Scientist: How does a nanobody grip a surface where greasy side chains lie among charged and polar ones, and covering one kind risks stripping water from the other? That is the problem on this YbgC/FadM family acyl-CoA thioesterase from Alphaproteobacteria.

The target sequence, possibly a single domain, is: MEADAEAGQRGREEHAFPVRIYYEDTDAGGIVYHAAYLRFAERARTELLRQLGYSNRCIAFAVVDCTVRYRRPARLDDALEVRTRPVEVGGATLSLAQSIWRAGELLVTLRIRIASLGDNGRPRRLPARLRHDFAQLQGEMGEG

The starting nanobody is: EVQLVESGGGLVQAGGSLRLSCVASGITLNRYNYAWYRQPPGNERDWVATILGSIIRYADSVKGRFTVSRDNAKNTLYLQMNSLEPEDTATYYCWDGGNQIWGQGTLVTVSS

The two are predicted to dock like this:
């Protein structure tokens, strides 16, 4: 409860990406399918990178691991906000905390680690500029 | 209902300056997720600058010459463009990343 409130306060300075829920996002039970949240989170990360000047053509990423906690469901027509902040910047990997909100209500949290890929599909070192950008964001958005 | 309106474009001599404004209506600029883009004639839309919270980032081609800022009281974003070059000729768009809304664009023409 307190942790959720503090995450909400820090979320005001996090990267924010809006998502509207459509029928295709819901399952037979009328709620958003659990895997859909992973797609929303991925779109948010993509937009963050694009806004910082890194396109898919310049840097390819793969998910190394992901932990998701489903707290409350989203439903058709919900307007959601995906918030993203970095929690660890490694040599070849970037760890992010993402959260998905409906207004002031926390629905889903994710911890995700992504790796920069070389042309051969194996991990490669993150560009120095990218590492510096995410380290700066980490300092400004707080630590996970 | 929700819109972004750019202004301040026009014809300017190389080496000159322009200040672009982007006024938001129907939304509040407190989401921290904004950018400027430009589209040169016959080309794709290129990223120019981003405001993300207190982080401000610029494309290498404009760094040191362009400055972004915002005035929350006036619900307005600004792009100050100095030392303009003919290569800066483009239609400039502001973008609200939180609402994913584009402005209509304002044309900047830099003559040599």
């Amino acid at each position: 409860m307190e942790a959720d409130a503090e995450a909400g306060q820090r979320g005001r300075e996090e990267h924010a990406f809006p998502v509207r829920i459509y029928y295709e996002d819901t399952d037979a039970g009328g709620i958003v399918y659990h895997a859909a949240y992973l797609r929303f989170a991925e779109r948010a990360r993509t937009e963050l990178l694009r806004q910082l000047g890194y396109s898919n053509r310049c840097i390819a990423f793969a998910v190394v691991d992901c932990t998701v906690r489903y707290r409350r469901p989203a439903r058709l027509d919900d307007a959601l906000e995906v918030r993203t902040r970095p929690v660890e910047v490694g040599g070849a990997t970037l760890s992010l905390a993402q959260s998905i909100w409906r207004a002031g209500e926390l629905l889903v949290t994710l911890r995700i680690r992504i790796a920069s890929l070389g042309d051969n599909g194996r991990p490669r070192r993150l560009p120095a500029r990218l590492r510096h950008d995410f380290a700066q964001l980490q300092g400004e958005m707080g630590e996970g | 209902e929700v819109q972004l309106v750019e202004s301040g474009g026009g014809l300017v001599q190389a080496g000159g300056s322009l200040r672009l404004s982007c006024v938001a209506s129907g939304i509040t600029l407190n989401r921290y997720n904004y950018a400027w883009y430009r589209q040169p004639p016959g080309n794709e839309r290129d990223w120019v600058a981003t405001i993300l919270g207190s982080i401000i980032r610029y494309a290498d081609s404009v760094k040191g010459r362009f400055t972004v800022s915002r005035d929350n009281a006036k619900n307005t974003l600004y792009l100050q463009m100095n030392s303009l070059e003919p290569e800066d000729t483009a239609t400039y768009y502001c973008w609200d990343g939180g609402n994913q809304i584009w402005g209509q664009g304002t044309l900047v023409t830099v003559s040599s």

Colleague: The structures and outcomes here are a model's predictions, plausible but not verified by measurement. Numbering runs sequentially along each chain, without an antibody scheme.

Scientist: In the binder's CDR2, Tyr58 only grazes the target's Arg129. What does Tyr58Ile do?

Colleague: Predicted binding is essentially unchanged, so the starting design remains the current lead. Ile58 makes no lasting contact, and small gains and losses elsewhere seem to cancel. The ring probably contributes little.

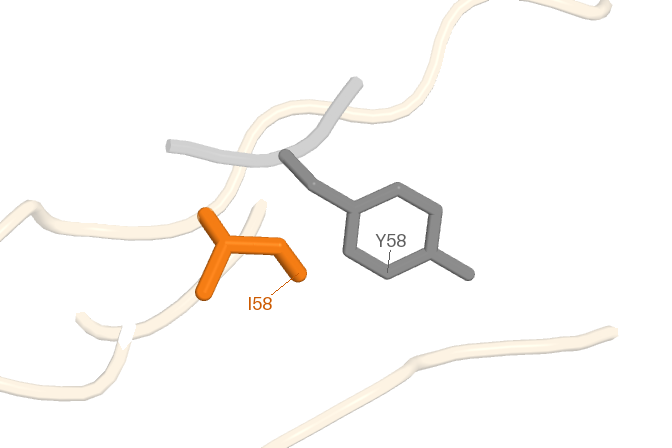
Tyr58Ile, with no target residue near enough to draw; close-ups show the old side chain in gray, the new in orange and target residues in blue. Here and below, any dashes link polar atoms that lie close in one sampled model; a bond that most other predictions lack is treated as absent in the text.

Scientist: Its neighbor Arg57 lies against the target's Asp133, forms a salt bridge with it and hydrogen-bonds to Gln136. How about Arg57Gln?

Colleague: That is predicted to weaken binding, and the model finds no convincing way to seat the variant. Glutamine can donate hydrogen bonds, but it lacks the positive charge that likely holds the aspartate.

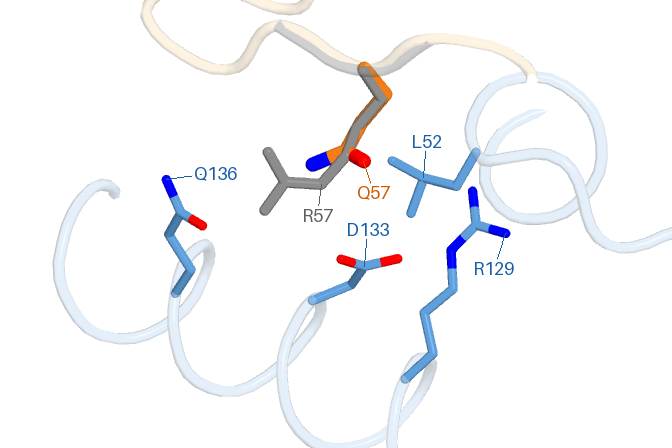
Arg57Gln overlaid on the current lead's pose, with target Leu52, Arg129, Asp133 and Gln136.

Scientist: And Arg57Asn, a shorter amide facing that same aspartate and glutamine?

Colleague: The modelled interface deteriorates here too, with no dependable pose. Asparagine gives up reach as well as charge, so it presumably cannot replace either interaction.

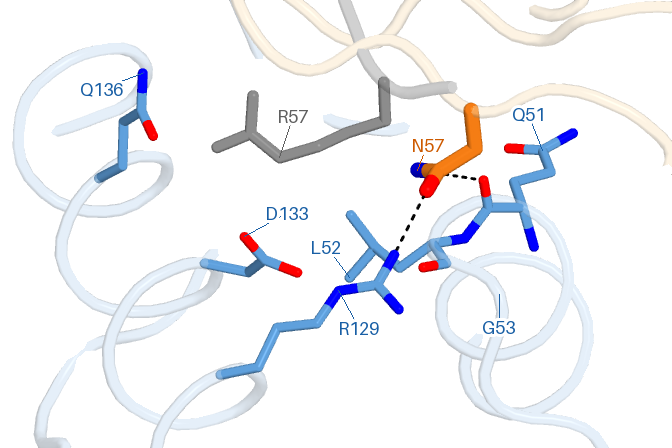
Arg57Asn, with nearby target residues including Leu52, Asp133 and Gln136.

Scientist: Also in CDR2, Ile55 rests on the target's Gln136 and Leu137. What happens with Ile55Asp?

Colleague: It is expected to reduce affinity, and the binder's placement becomes uncertain. A carboxylate is costly to bury against leucine, and the target's nearby Asp133 and Glu140 may repel it.

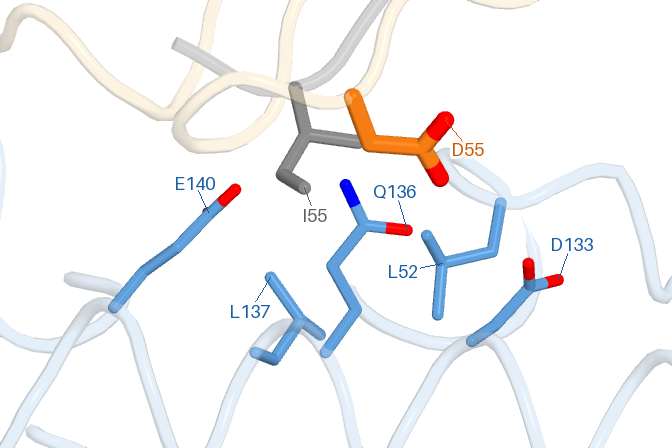
Ile55Asp, with target Leu52, Asp133, Gln136, Leu137 and Glu140.

Scientist: Over in CDR3, Gln100 leans on the target's Phe17 and Pro18. What about Gln100Asn?

Colleague: Predicted binding stays about level, and the change is not kept. The shorter Asn100 has no persistent contact, and the binder's Tyr37 loses its hydrogen bond to the target's Arg50. Neither interaction appears to bear much weight.

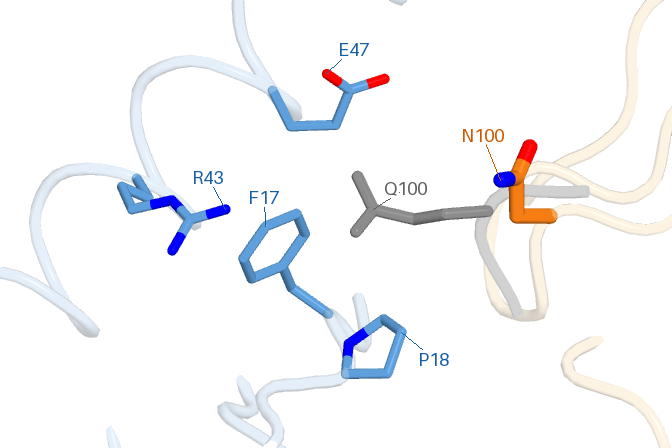
Gln100Asn, with target Phe17, Pro18, Arg43 and Glu47.

Scientist: Back at the binder's Arg57, partner to the target's Asp133 and Gln136, Arg57Tyr offers a ring and a hydroxyl. How does it fare?

Colleague: This variant is expected to be a weaker binder, again without a reliable pose. Two amides and an aromatic all fall short, which suggests that the position needs a long, positively charged side chain. Arg57 stays.

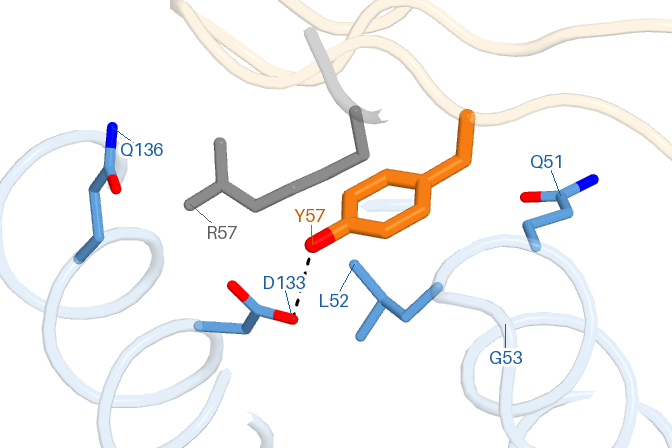
Arg57Tyr, with nearby target residues including Leu52, Asp133 and Gln136.

Scientist: Tyr34, in the binder's CDR1, has no regular contact with the target. What comes of Tyr34Thr?

Colleague: The modelled interface improves, and this becomes the current lead. Thr34 makes no lasting contact either, but the whole binder shifts. Its Tyr32 now lies against the target's Leu137 and Glu140, and its Leu52 moves from the target's Leu137 to Gln51. Meanwhile the binder's Thr50 loses a backbone hydrogen bond to Gln51, and its Gln100 leaves the target's Phe17. The benefit looks indirect: a smaller side chain may let the loops settle differently.

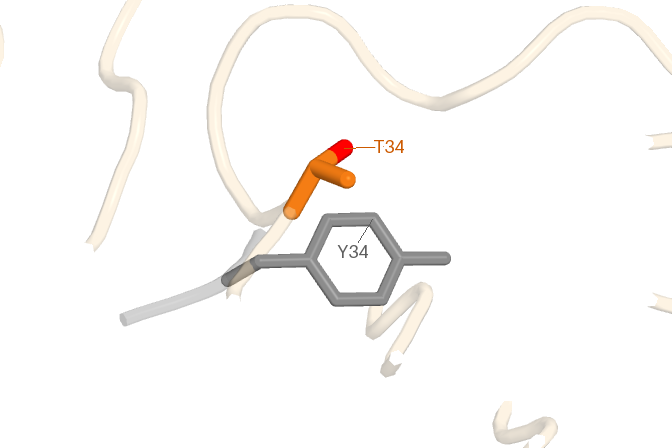
Tyr34Thr, with no target residue close enough to draw.

Scientist: With Thr34 in place, CDR3's Gly98 just brushes the target's Ala16 and Glu81. What does Gly98Ile bring?

Colleague: It is predicted to strengthen binding, so it joins the current lead. Ile98 sits against Ala16, probably supplying nonpolar contact that glycine cannot. That seems to outweigh two losses: the binder's Tyr32 no longer presses on the target's Glu140, nor its Asn33 on the target's His15.

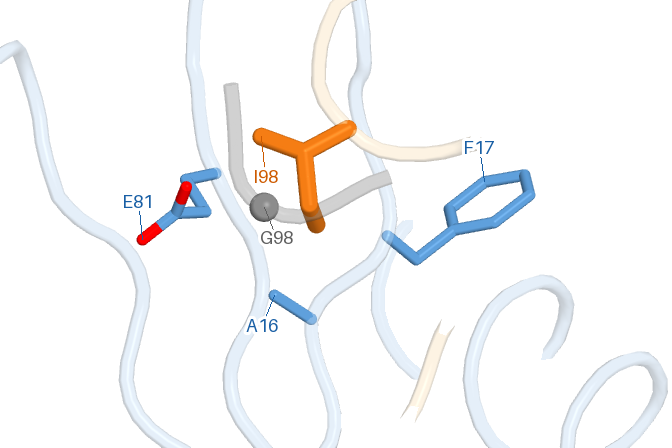
Gly98Ile, with target Ala16, Phe17 and Glu81.

Scientist: Now take that isoleucine resting on the target's Ala16 and make Ile98Ala.

Colleague: Predicted binding is improved again, and Ala98 is carried forward. It still reaches Ala16, while the binder's Asn33 regains its contact with the target's His15. A methyl group appears to be enough, and isoleucine's extra bulk may hold the neighboring loop slightly away. Both might also stiffen CDR3 relative to glycine.

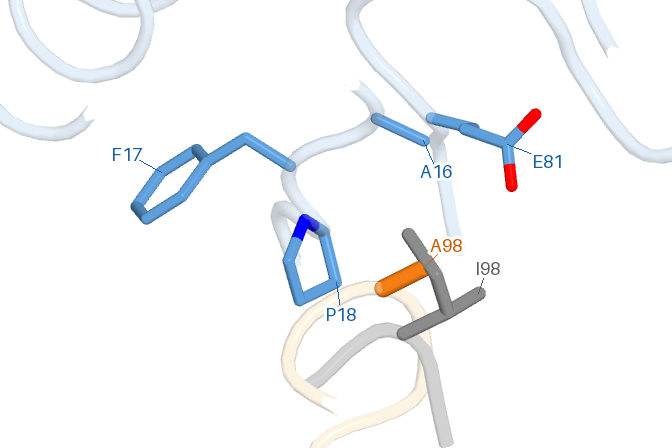
Ile98Ala, with target Ala16, Phe17, Pro18 and Glu81.

Scientist: The binder's Leu52 nestles against the target's Gln51 and the target's own Leu52. What is the effect of Leu52Gly?

Colleague: The modelled interface deteriorates sharply, leaving no trustworthy pose. Removing the side chain likely opens a gap over a hydrophobic patch, and glycine may loosen CDR2 as well.

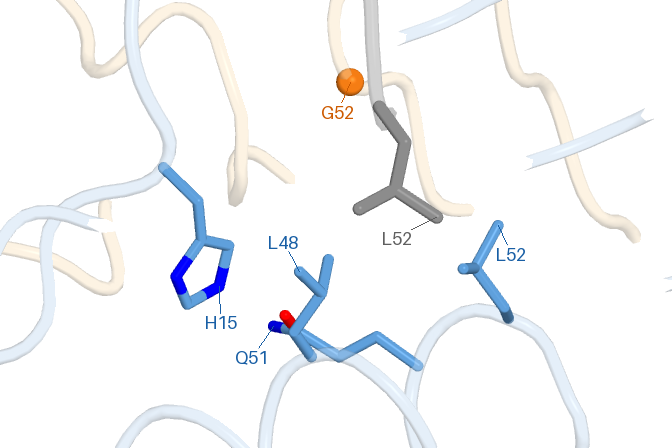
Leu52Gly overlaid on the current lead's pose, with target His15, Leu48, Gln51 and Leu52.

Scientist: Next door, the binder's Gly53 hardly reaches the target's Glu140. What about Gly53Arg?

Colleague: It is expected to be a much weaker binder. Arg53 does lie against the target's Glu13 and Glu140, but forms no salt bridge, and the pose shifts. The binder's Trp47 and Thr50 gain contacts around the target's Gln51, while its Asn30 and Tyr32 lose their hold on the target's Glu14 and His15. The arginine probably pries CDR1 away, so an opposite charge is little help without room for it.

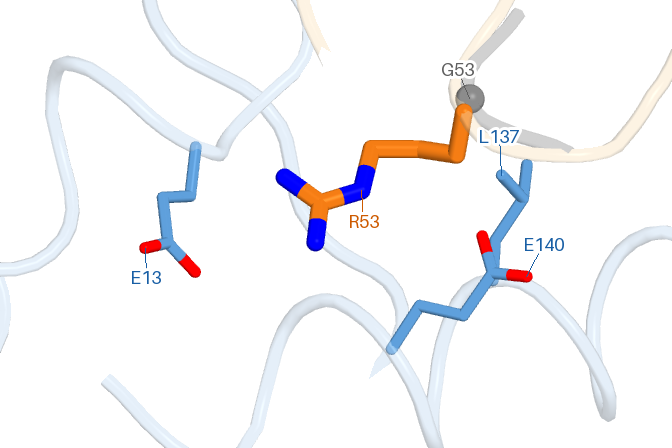
Gly53Arg, with target Glu13, Leu137 and Glu140.

Scientist: In CDR1, Tyr32 lies among the target's Glu13, Glu14, His15, Leu137 and Met141, and hydrogen-bonds to Glu140. How does Tyr32Phe compare?

Colleague: Predicted binding is much the same, and the current lead keeps tyrosine. Phe32 preserves the packing and touches Glu140 without the hydrogen bond. That suggests the ring does the work and the hydroxyl is dispensable.

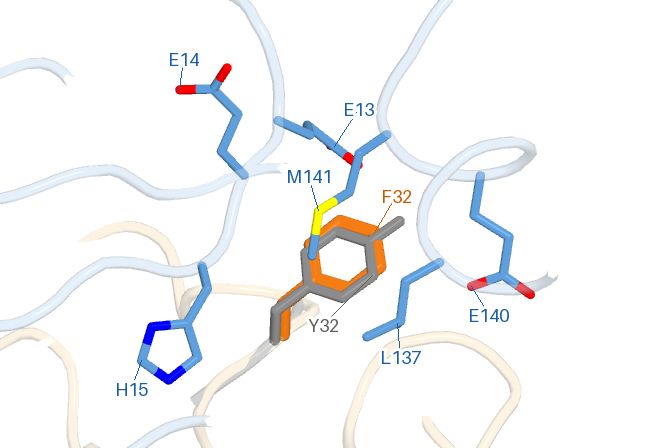
Tyr32Phe, with target Glu13, Glu14, His15, Leu137, Glu140 and Met141.

Scientist: Then how about Tyr32His, putting a different ring into that pocket?

Colleague: That is expected to reduce affinity greatly, and no clear pose emerges. Histidine is smaller and more polar, so it probably covers the target's Leu137 and Met141 poorly.

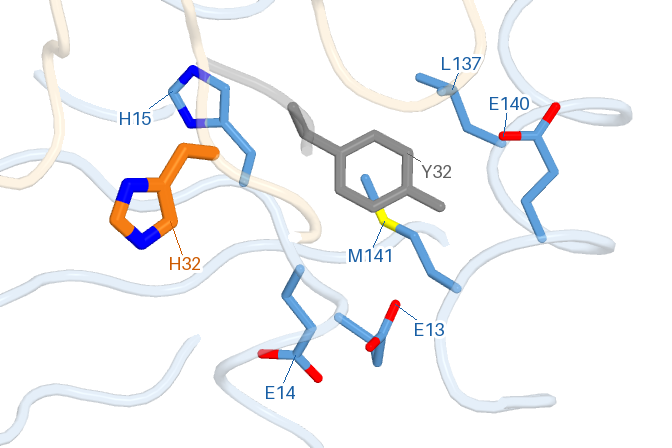
Tyr32His overlaid on the current lead's pose, with target residues including His15, Leu137, Glu140 and Met141.

Scientist: The binder's Asn30 hydrogen-bonds to the backbone of the target's Glu14. What follows from Asn30Gly?

Colleague: Predicted binding is reduced. Gly30 has no stable contact, and the binder's Ala98 also slips off the target's Ala16. The hydrogen bond seems to help pin this edge of the interface.

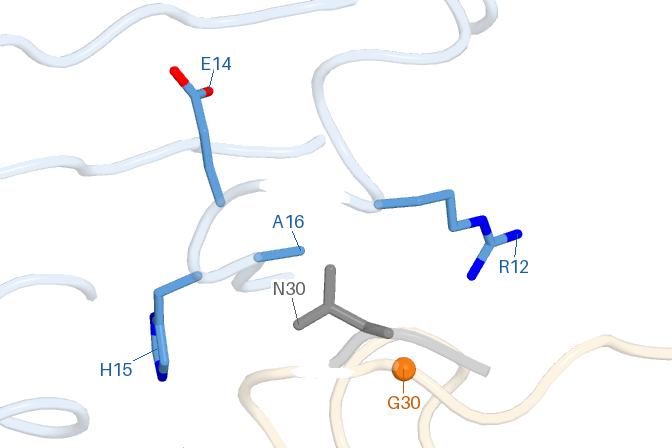
Asn30Gly, with target Arg12, Glu14, His15 and Ala16.

Scientist: Asn30Asp keeps the shape of the side chain that bonds to the target's Glu14 backbone. What then?

Colleague: It is predicted to weaken binding severely, and the model cannot place the binder with confidence. Aspartate lacks the amide's hydrogen-bond donor and brings negative charge near the target's Glu13 and Glu14. That could explain why it costs more than glycine does.

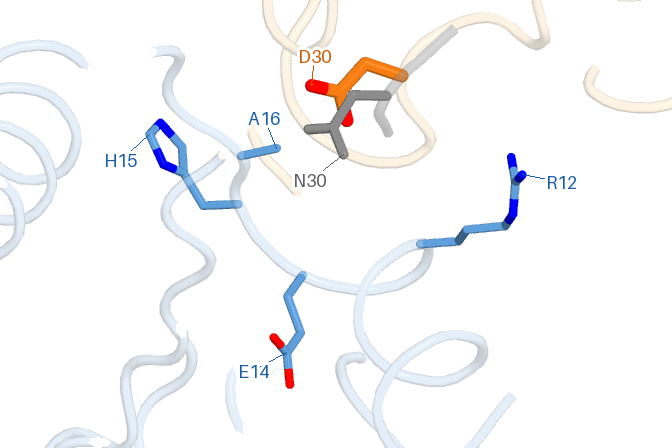
Asn30Asp overlaid on the current lead's pose, with target Arg12, Glu14, His15 and Ala16.

Scientist: Returning to the binder's Tyr32, between the target's His15 stretch and the helix bearing Leu137 and Met141, what does Tyr32Trp do?

Colleague: The modelled interface deteriorates badly. Trp32 keeps much of the packing but loses the target's His15 and Glu140. The binder's Asn30 and Arg57 also lose hydrogen bonds to the target's backbone, and its Ala98 leaves the target's Ala16. The double ring is probably too large, wedging the surfaces apart.

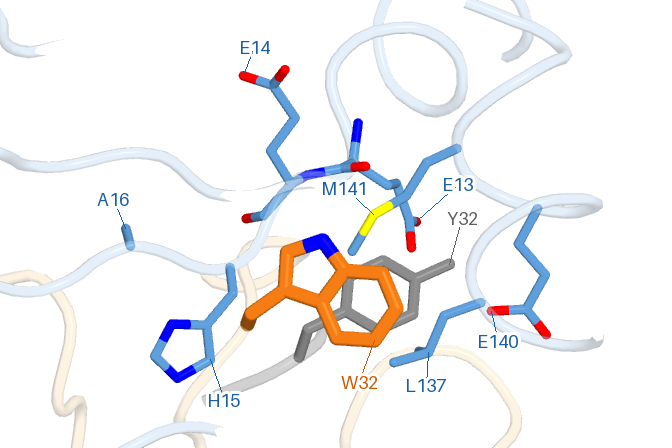
Tyr32Trp, with target residues including Glu13, His15, Leu137 and Met141.

Scientist: And Leu52Val, where the binder's leucine meets the target's Gln51 and Leu52?

Colleague: This change is expected to enhance affinity, giving a new current lead. Val52 keeps both contacts and adds the target's Leu137, although the binder's Tyr32 gives up its hydrogen bond to the target's Glu140. Taken with the glycine variant, this suggests that the spot needs a hydrophobic side chain and that a compact one fits best.

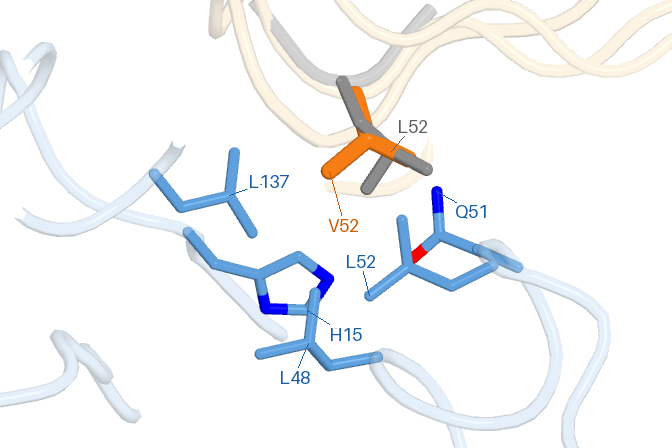
Leu52Val, with target His15, Leu48, Gln51, Leu52 and Leu137.

Scientist: In this lead, the binder's Gln100 rests on the target's Pro18. What about Gln100Asp?

Colleague: Predicted binding is effectively unchanged, so glutamine stays. Asp100 only skims Pro18, and the binder's Val52 loses contact with the target's Gln51. As with asparagine, this peripheral position seems tolerant.

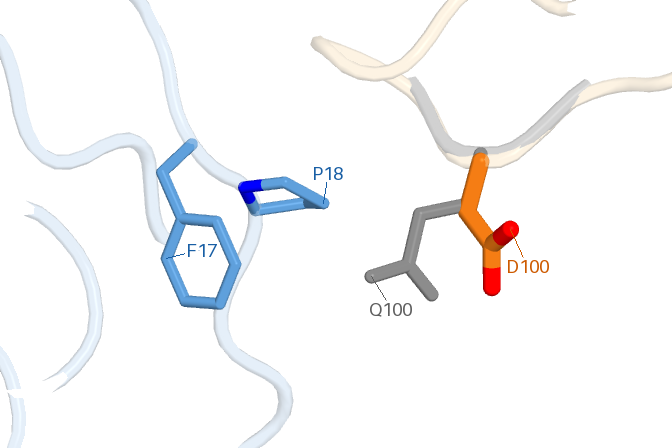
Gln100Asp, with target Phe17 and Pro18.

Scientist: Which design comes out best overall?

Colleague: The one carrying Tyr34Thr, Leu52Val and Gly98Ala. It is expected to be a far stronger binder than the starting nanobody, and its interface is modelled with confidence.

Its sequence is: EVQLVESGGGLVQAGGSLRLSCVASGITLNRYNTAWYRQPPGNERDWVATIVGSIIRYADSVKGRFTVSRDNAKNTLYLQMNSLEPEDTATYYCWDGANQIWGQGTLVTVSS

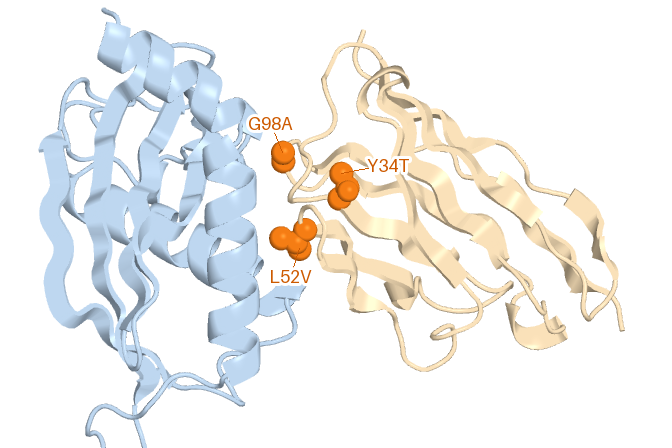
The whole final complex, with the target in pale blue, the binder in pale orange and side chains that differ from the start as orange spheres.

Scientist: So what does this target want from a binder?

Colleague: The predictions favor a snug hydrophobic center held by polar anchors. At binder position 32, a tyrosine or phenylalanine ring fits between the target's His15, Leu137 and Met141. The binder's Val52 and Ile55 cover the target's Leu52 and Leu137, and its Ala98 meets the target's Ala16. For anchors, they favor the binder's Asn30 on the target's Glu14 backbone and its Arg57 paired with the target's Asp133. The binder's Arg31, Asn33 and Ser54 add polar links to the target's Glu13, Ala16 and Glu140 respectively, though no variant tests them.

Behind the interface, the predictions prefer threonine to tyrosine at binder position 34, while positions 58 and 100 tolerate the changes tried. They argue against negative charge at 30 or 55, an uncharged residue at 57, glycine at 30 or 52, arginine in place of the binder's Gly53, and a ring at 32 that is either small and polar or oversized.